Antibody edits at the surface of an HK97 gp10 family phage protein

The surface that this antibody Fv covered on its target, an HK97 gp10 family phage protein, ran from a hydrophobic patch on neighboring helices, across a positively charged strand, to a polar loop. Nothing was tested in an assay: all structures and effects on binding were predicted by a model.

Target sequence: MAKLSVSGIDDLMLSLEEIASIPDDVAAAMLDAEAQVVEEYQLGSAATMLKGPYSTGQTALSIRRGKMKKGRDGARMVYVSPTGTNDRGVRNAEVAFINEYGIPKSKGRQARPGRQFIRIANEKAADPAVAEAEKIYDEFLKSKNL

Starting design: VH: QVQLQESGPGLVKPSETLSLTCTVSGFSVSSSYLHWVRQAPGKGLEWLGVIRSRGLTSYNTPFTSRLTISVDTSKNQFSLKLSSVTAADTAVYYCARWYISGFDHWGQGTLVTVSS VL: EIVLTQSPDFQSVTPKEKVTITCRASQSVEDFLHWYQQKPDQSPKLLIKHADVLESGIPSRFSGSGSGTDFTLTINSLEAEDAATYYCQQTYDSRLTFGQGTKLEIK

Modelled complex:
Amino acid sequence: MAKLSVSGIDDLMLSLEEIASIPDDVAAAMLDAEAQVVEEYQLGSAATMLKGPYSTGQTALSIRRGKMKKGRDGARMVYVSPTGTNDRGVRNAEVAFINEYGIPKSKGRQARPGRQFIRIANEKAADPAVAEAEKIYDEFLKSKNL
Amino acid sequence: QVQLQESGPGLVKPSETLSLTCTVSGFSVSSSYLHWVRQAPGKGLEWLGVIRSRGLTSYNTPFTSRLTISVDTSKNQFSLKLSSVTAADTAVYYCARWYISGFDHWGQGTLVTVSS
Amino acid sequence: EIVLTQSPDFQSVTPKEKVTITCRASQSVEDFLHWYQQKPDQSPKLLIKHADVLESGIPSRFSGSGSGTDFTLTINSLEAEDAATYYCQQTYDSRLTFGQGTKLEIK
Repeated sequence: MAKLSVSGIDDLMLSLEEIASIPDDVAAAMLDAEAQVVEEYQLGSAATMLKGPYSTGQTALSIRRGKMKKGRDGARMVYVSPTGTNDRGVRNAEVAFINEYGIPKSKGRQARPGRQFIRIANEKAADPAVAEAEKIYDEFLKSKNL
Repeated sequence: QVQLQESGPGLVKPSETLSLTCTVSGFSVSSSYLHWVRQAPGKGLEWLGVIRSRGLTSYNTPFTSRLTISVDTSKNQFSLKLSSVTAADTAVYYCARWYISGFDHWGQGTLVTVSS
Repeated sequence: EIVLTQSPDFQSVTPKEKVTITCRASQSVEDFLHWYQQKPDQSPKLLIKHADVLESGIPSRFSGSGSGTDFTLTINSLEAEDAATYYCQQTYDSRLTFGQGTKLEIK
């Protein structure tokens, strides 16, 4: 039924068993803890992989986690994504998209391969993110011990 | 218990470098986004910059040529250096942590006066 | 730069009254807008995060609303201890900015 997830340019689904019974305030805390880990790994991946003569590090520094939102199916989620614009007036989300997926070859234009810096970060973040959420869930379960 | 504490000289001469240290306890400087914010007497809050994990910094545009924020993980401290100061840099300086969803903890603030 | 403009600059209010403070952004900040309270000679204190999420430990008489460019902080039944300056802040852009502040005084 309800799912706990963190999403952004490349959606990362982080789910917990029996999640439908978790109160919204507990779910928000769990998702925020997961999203903080994801945010940290994405920052590190961007800082390492998005280097070049045109990079100022602004995309990495723009990565933000939002508040918990609910979807139509009752899924509870937090987004982690680049926000705002860089010094050249370009949206950080667009810079991240191009670097994540690349640009295919077209007439008069060389291809740019995707760097998959978000995908790599999300893969590495998955286990640590779940571990942080589990700590909060365990504290919640202890508070209900009758 | 999370705590942040600013320290440094309260008086700095014009054209010199203002140097402040924020000592933190209850968390590691390597695990948080650490900011400097200032407030001139009787004025509003002005964001100066941030240092994030792995040493990445972002500075407010007016300060990019004069501001350095750094971290010392062995002392669990982070610091601010503002070069070429003038009377306009007289303010209360705060260090603050952004954790979970906002600036949830602030230092007590330290007044720095720029005067001959 | 995203400019945040608060209204009013000053307000003198009677206890138990409802108080409304507005914050307008020069461009959309989505819901990345936060509210702080600062009492004289104290550090700012987080009240509301992401436009409408009450920070833990903050009295329920405080609430926030809005998205995009227009935001409101509401104090439904003012207490004497609420005399302070209130600031909005955006974190949507990498250059963080605060509103100019709204000072509340108690009559």

Numbering is sequential along each chain. Antibody residues are marked heavy or light, and unmarked residues belong to the target.

Initially, heavy Y33, heavy R52, heavy L56 and heavy S58 covered the helical patch of L43, A47 and L61, while heavy Y99 hydrogen-bonded to Q36. Heavy W98 and light F32 lay against R64 on the strand, light D52 formed a salt bridge with K67, and light Y92 held the loop at T83 and G84. Each candidate was made from the best design so far, called the baseline, and compared with it.

Candidate 1. The paired edits heavy Y99R/light S94T were disfavored by the calculation. In CDR-H3, the tyrosine had rested against Q36 and hydrogen-bonded to it, while the CDR-L3 serine had only grazed R64 and T85. The candidate could not be placed reliably on the target. Trading an aromatic ring for a flexible positive side chain near R65 may have been costly, but this comparison could not separate the edits.

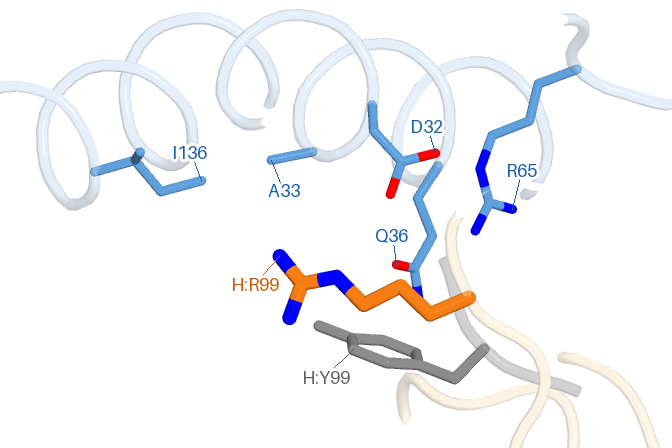
Heavy Y99R is shown near D32, A33, Q36 and R65, with the old side chain gray, the new one orange and target residues blue. Here and below, any dashes link polar atoms that lie close in one sampled model; only those that persist from model to model count as bonds in the text.

Candidate 2. With heavy S58K, in CDR-H2, the antibody was expected to be a weaker binder. The small serine had sat against L61, and no dependable arrangement emerged for the lysine variant. A long, charged side chain plausibly fitted poorly at the edge of the hydrophobic patch.

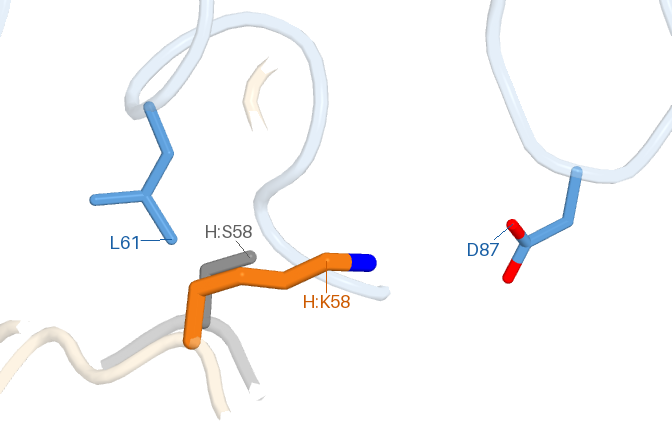
Heavy S58K is shown with target L61 and D87.

Candidate 3. The calculation disfavored heavy S53Y, also in CDR-H2. This serine had made no lasting contact with the target, and the edited complex was uncertain, so contacts did not explain the result. One possibility was that the bulky ring disturbed the loop beside heavy R52.

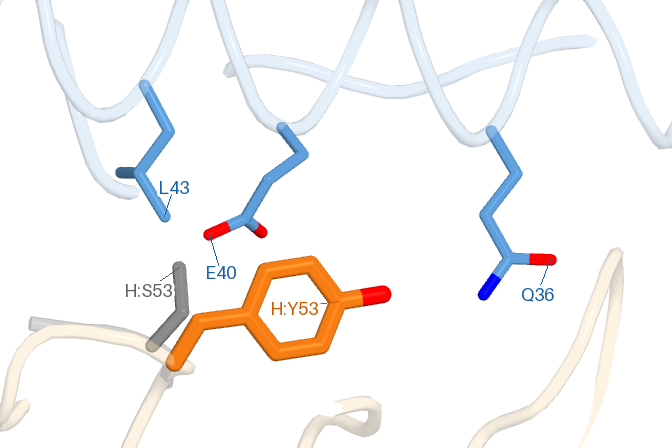
Heavy S53Y, laid onto the baseline's pose, is shown with target Q36, E40 and L43.

Candidate 4. Light F32Q, in CDR-L1, was expected to give a weaker binder. Phenylalanine had lain across R64, G66 and T83, spanning the strand and the polar loop. The new complex could not be modelled with confidence, but glutamine probably lacked the broad, flat face suited to lying against an arginine and a glycine.

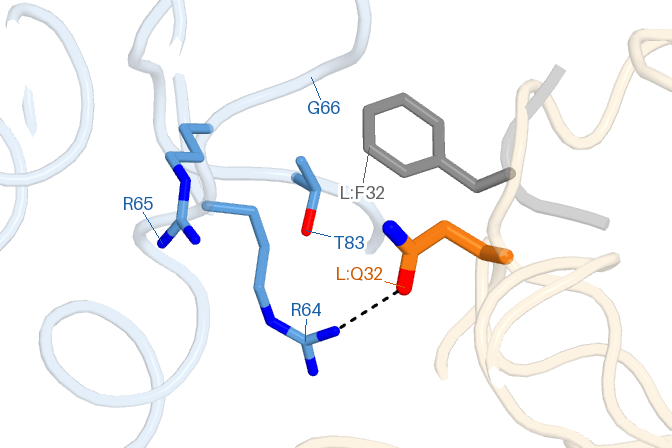
Light F32Q appears beside target R64, R65, G66 and T83.

Candidate 5. Light Y92H, in CDR-L3, was disfavored. The tyrosine had nestled against T83 and G84 and hydrogen-bonded to both through its backbone. Histidine could in principle offer the same backbone bonds, which suggested that the larger ring helped to seat them, although there was no trustworthy structure to confirm this.

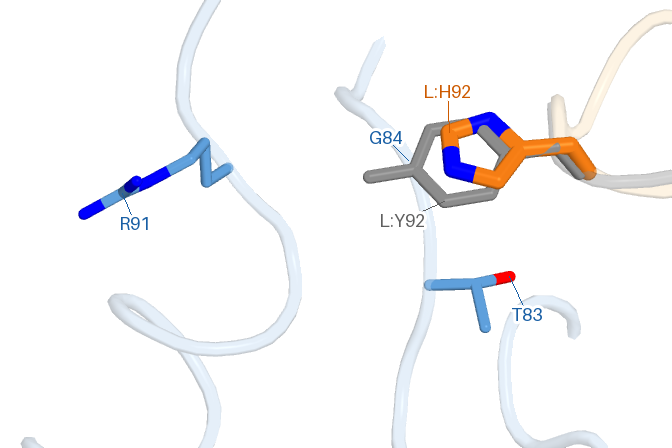
Light Y92H is drawn with target T83, G84 and R91.

Candidate 6. The antibody carrying light S94R was expected to be a weaker binder. Serine had only brushed R64 and T85, and the arginine variant's position on the target remained unresolved. Crowding, or repulsion from R64, could have accounted for the result. The starting design remained the baseline.

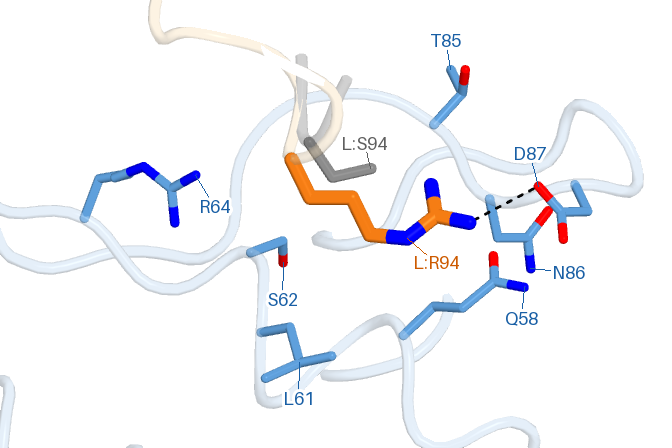
Light S94R is shown among target residues including Q58, R64, T85 and D87.

Candidate 7. The calculation favored heavy L56F/heavy T57F, and both CDR-H2 edits entered the baseline. At heavy position 56, leucine had touched A47 and L61, whereas phenylalanine lay over A46, A47 and A60. Heavy position 57 only skimmed L61 before and after. Elsewhere, heavy Y33 gained contact with L61, heavy S58 hydrogen-bonded to Q58, and light D93 hydrogen-bonded to T85. Gains on both chains suggested that the antibody had settled differently, though this candidate alone could not assign the credit to either edit.

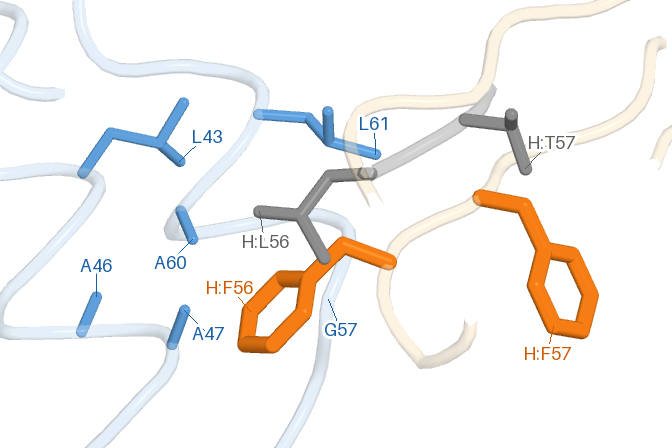
Heavy L56F/heavy T57F is shown with target L43, A46, A47, G57, A60 and L61.

Candidate 8. Heavy S58Y was expected to make a weaker binder than the new baseline. The serine's hydrogen bond to Q58 was lost, while the tyrosine leaned on Q58 and D87 and hydrogen-bonded to D87. Reaching more of the target therefore did not ensure improvement. Together with the lysine result, this suggested a position suited to a short side chain.

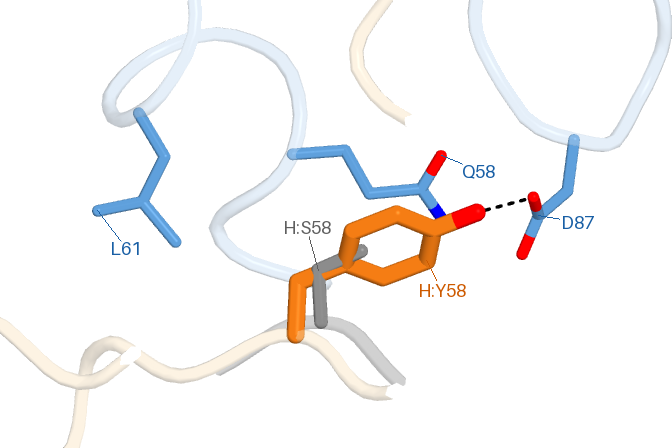
Heavy S58Y appears with target Q58, L61 and D87.

Candidate 9. Heavy V50G, at the base of CDR-H2, was strongly disfavored by the calculation. Valine had made only glancing contact with L61, too little to explain so large an effect, and the variant had no reliable placement. Glycine removes the side chain and frees the backbone, so the edit may have undermined the loop's support.

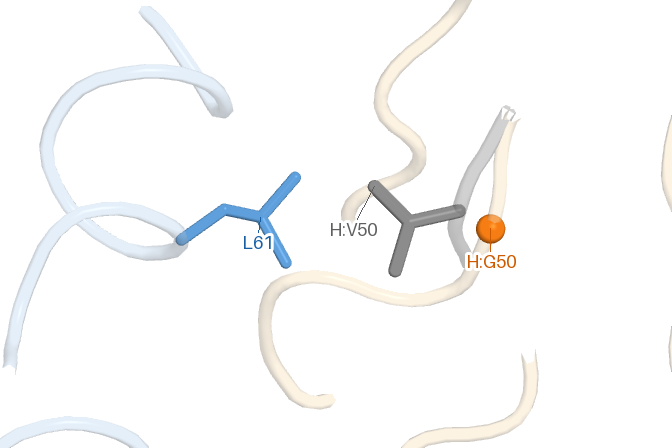
Heavy V50G, laid onto the baseline's pose, is shown with target L61.

Candidate 10. Heavy F56L, which restored the starting leucine, was expected to yield a stronger binder and was carried forward. In place of the ring's contacts with A46, A47 and A60, leucine fitted against L43, G57 and L61. Its branched shape seemed a better match for the target's leucines. The baseline now differed from the start only by heavy T57F, which isolated that edit as beneficial. Its faint contact with L61 did not explain the benefit, which may have come through the shape of CDR-H2.

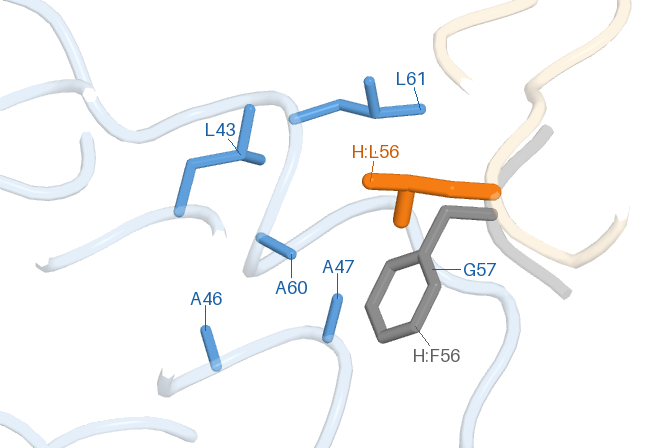
Heavy F56L is drawn with target L43, A46, A47, G57, A60 and L61.

Candidate 11. With light D93T, in CDR-L3, the design was expected to be a far weaker binder. Aspartate had hydrogen-bonded to the backbone of T85, a residue that threonine scarcely reached. Light S94 also lost the hydrogen bonds it made to T85 in the baseline, and heavy R52 lost a salt bridge with E40. New contacts of heavy V50 with L61 and heavy L56 with A60 did not compensate. The carboxylate, a good hydrogen-bond acceptor, appeared to anchor a wider polar network.

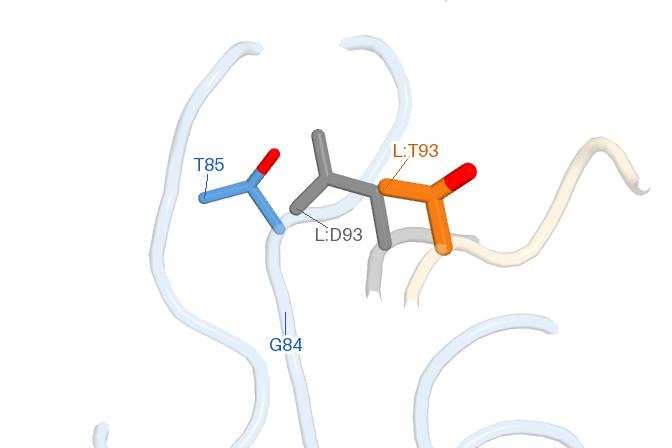
Light D93T is shown beside target G84 and T85.

Candidate 12. Light T91W, in the same loop, was disfavored. Tryptophan kept the backbone hydrogen bond that threonine had made to R64 and also pressed against that arginine, so the contacts gave no clear reason for the decline. The large ring may have been hard to accommodate where heavy W98 and light F32 already met R64.

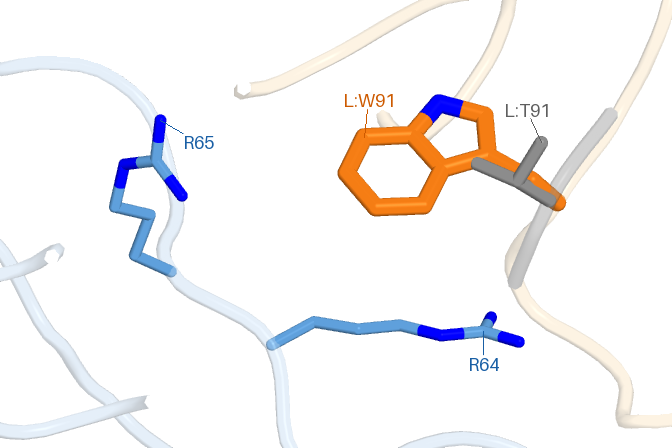
Light T91W appears with target R64 and R65.

Candidate 13. Heavy I100H, in CDR-H3, was favored by the calculation and joined the baseline. Isoleucine had rested against R65, whereas histidine hydrogen-bonded to D32 on a helix. A polar ring able to donate a hydrogen bond probably suited these charged surroundings better than a hydrocarbon did. The gain came despite the loss of the backbone bond from light T91 to R64.

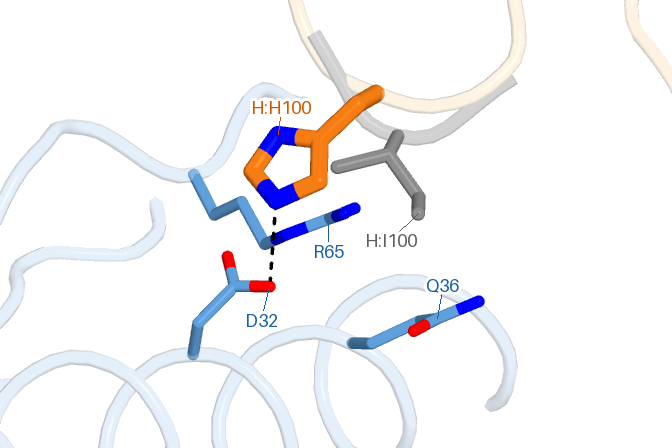
Heavy I100H is shown with target D32, Q36 and R65.

Candidate 14. Light S94T on its own left predicted binding about the same and was not kept. Like the baseline's serine, threonine touched Q58 and hydrogen-bonded to N92 and the T85 backbone, and the bond from light T91 to R64 returned. Either small hydroxyl side chain seemed to serve. This pointed to heavy Y99R as the likelier problem in candidate 1, although the baseline had since changed.

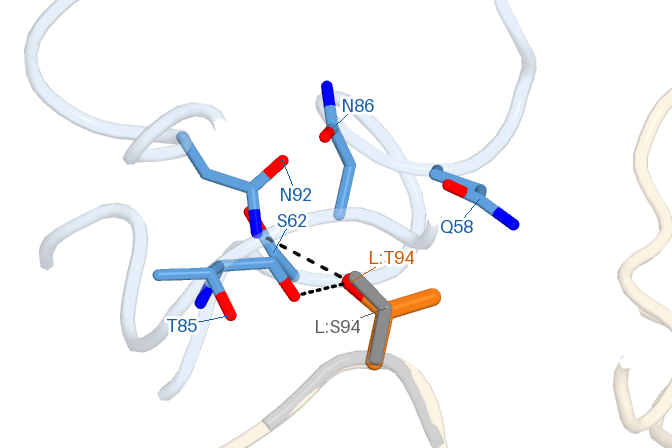
Light S94T is drawn among target Q58, S62, T85, N86 and N92.

Candidate 15. The calculation neither favored nor disfavored heavy S58T, so serine stayed. Threonine preserved the hydrogen bond to Q58 and added close contact with Q58 and L61, while light T91 regained its backbone bond to R64. These additions brought no evident advantage. Set beside lysine and tyrosine, the result supported a preference for a hydroxyl on a short side chain.

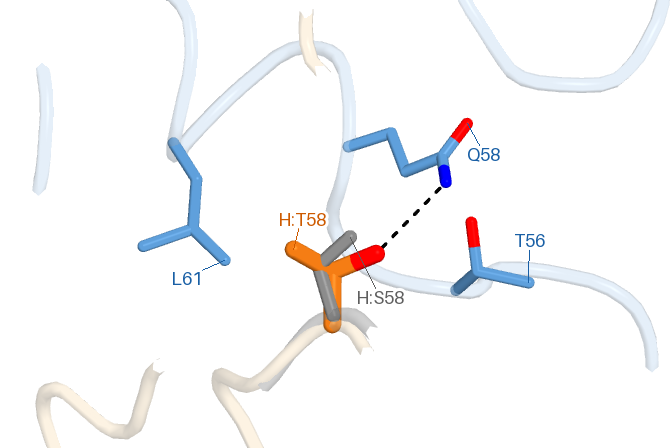
Heavy S58T appears beside target T56, Q58 and L61.

Candidate 16. The combination heavy L56N/light T91Q was expected to be a much weaker binder. Leucine's contacts with L43, G57 and L61 gave way to an asparagine touching only A47. On the light chain, threonine had been in marginal contact with R64 and T83, whereas glutamine lay against R64 and bonded to it through its backbone. Heavy H100 also gained a hydrogen bond to Q36. Losing the nonpolar cover over the helical patch was a plausible cause, but neither edit was tried alone.

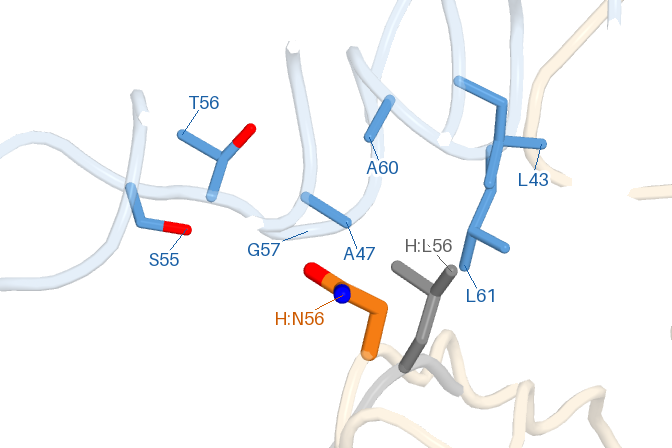
Heavy L56N is shown with target residues including L43, A47, G57 and L61.

Candidate 17. Light F32M was disfavored by the calculation. Phenylalanine had contacted both R64 and T83, but methionine kept only T83, and the return of the light T91 bond to R64 did not offset the change. Since glutamine had also fared poorly here, the position seemed to need a flat aromatic ring, which neither flexible side chain could imitate.

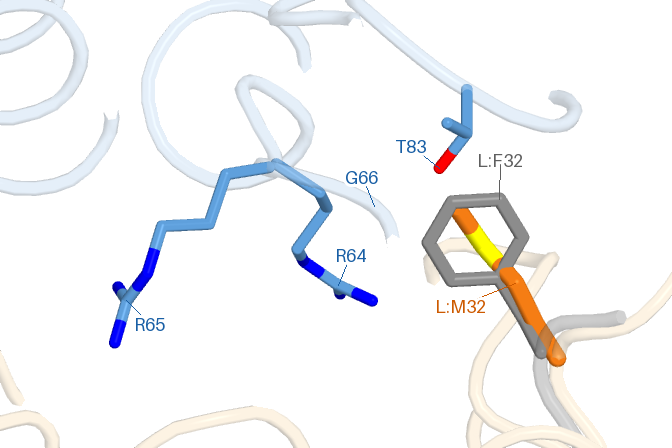
Light F32M is drawn with target R64, R65, G66 and T83.

The best design overall was candidate 13, which differed from the start by heavy T57F/heavy I100H. It was expected to be a far stronger binder than the starting design, and its interface was predicted with confidence.

Final design: VH: QVQLQESGPGLVKPSETLSLTCTVSGFSVSSSYLHWVRQAPGKGLEWLGVIRSRGLFSYNTPFTSRLTISVDTSKNQFSLKLSSVTAADTAVYYCARWYHSGFDHWGQGTLVTVSS VL: EIVLTQSPDFQSVTPKEKVTITCRASQSVEDFLHWYQQKPDQSPKLLIKHADVLESGIPSRFSGSGSGTDFTLTINSLEAEDAATYYCQQTYDSRLTFGQGTKLEIK

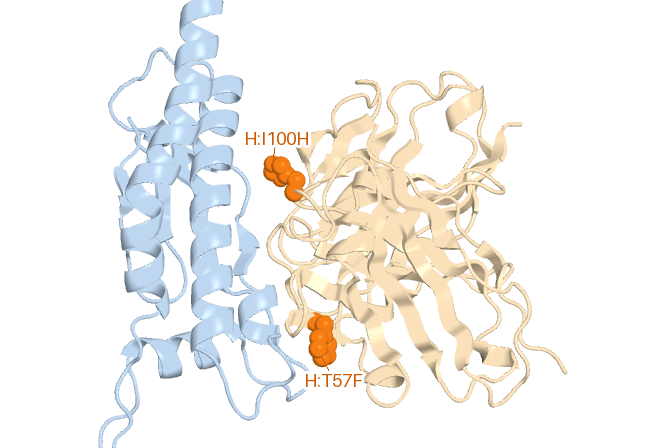
The whole final complex is shown with the target pale blue, the binder pale orange and the side chains that differ from the start as orange spheres.

On the target's helices, the predictions favored nonpolar cover for L43 and L61, supplied by heavy Y33 and heavy L56, with leucine preferred to phenylalanine at the latter position. Heavy F57 and heavy V50 were favored too, probably as indirect support. Around that patch, the preferred design supplied polar partners: serine or threonine at heavy position 58 for Q58, heavy R52 for E40, heavy Y99 for Q36 and heavy H100 for D32.

Along the strand and polar loop, the predictions favored aromatic rings at light F32 and light Y92, aspartate at light position 93 for T85, and a small hydroxyl side chain at light position 94. Heavy W98 against R64, and light D31, light H50 and light D52 around K67, also carried the interface but were never varied.

The calculations argued against large side chains at heavy positions 53 and 58 or light positions 91 and 94, and especially against glycine at heavy position 50, threonine at light position 93 and the pairing heavy L56N/light T91Q. They favored side chains matched in size and chemistry to their part of the target over those that merely added contacts.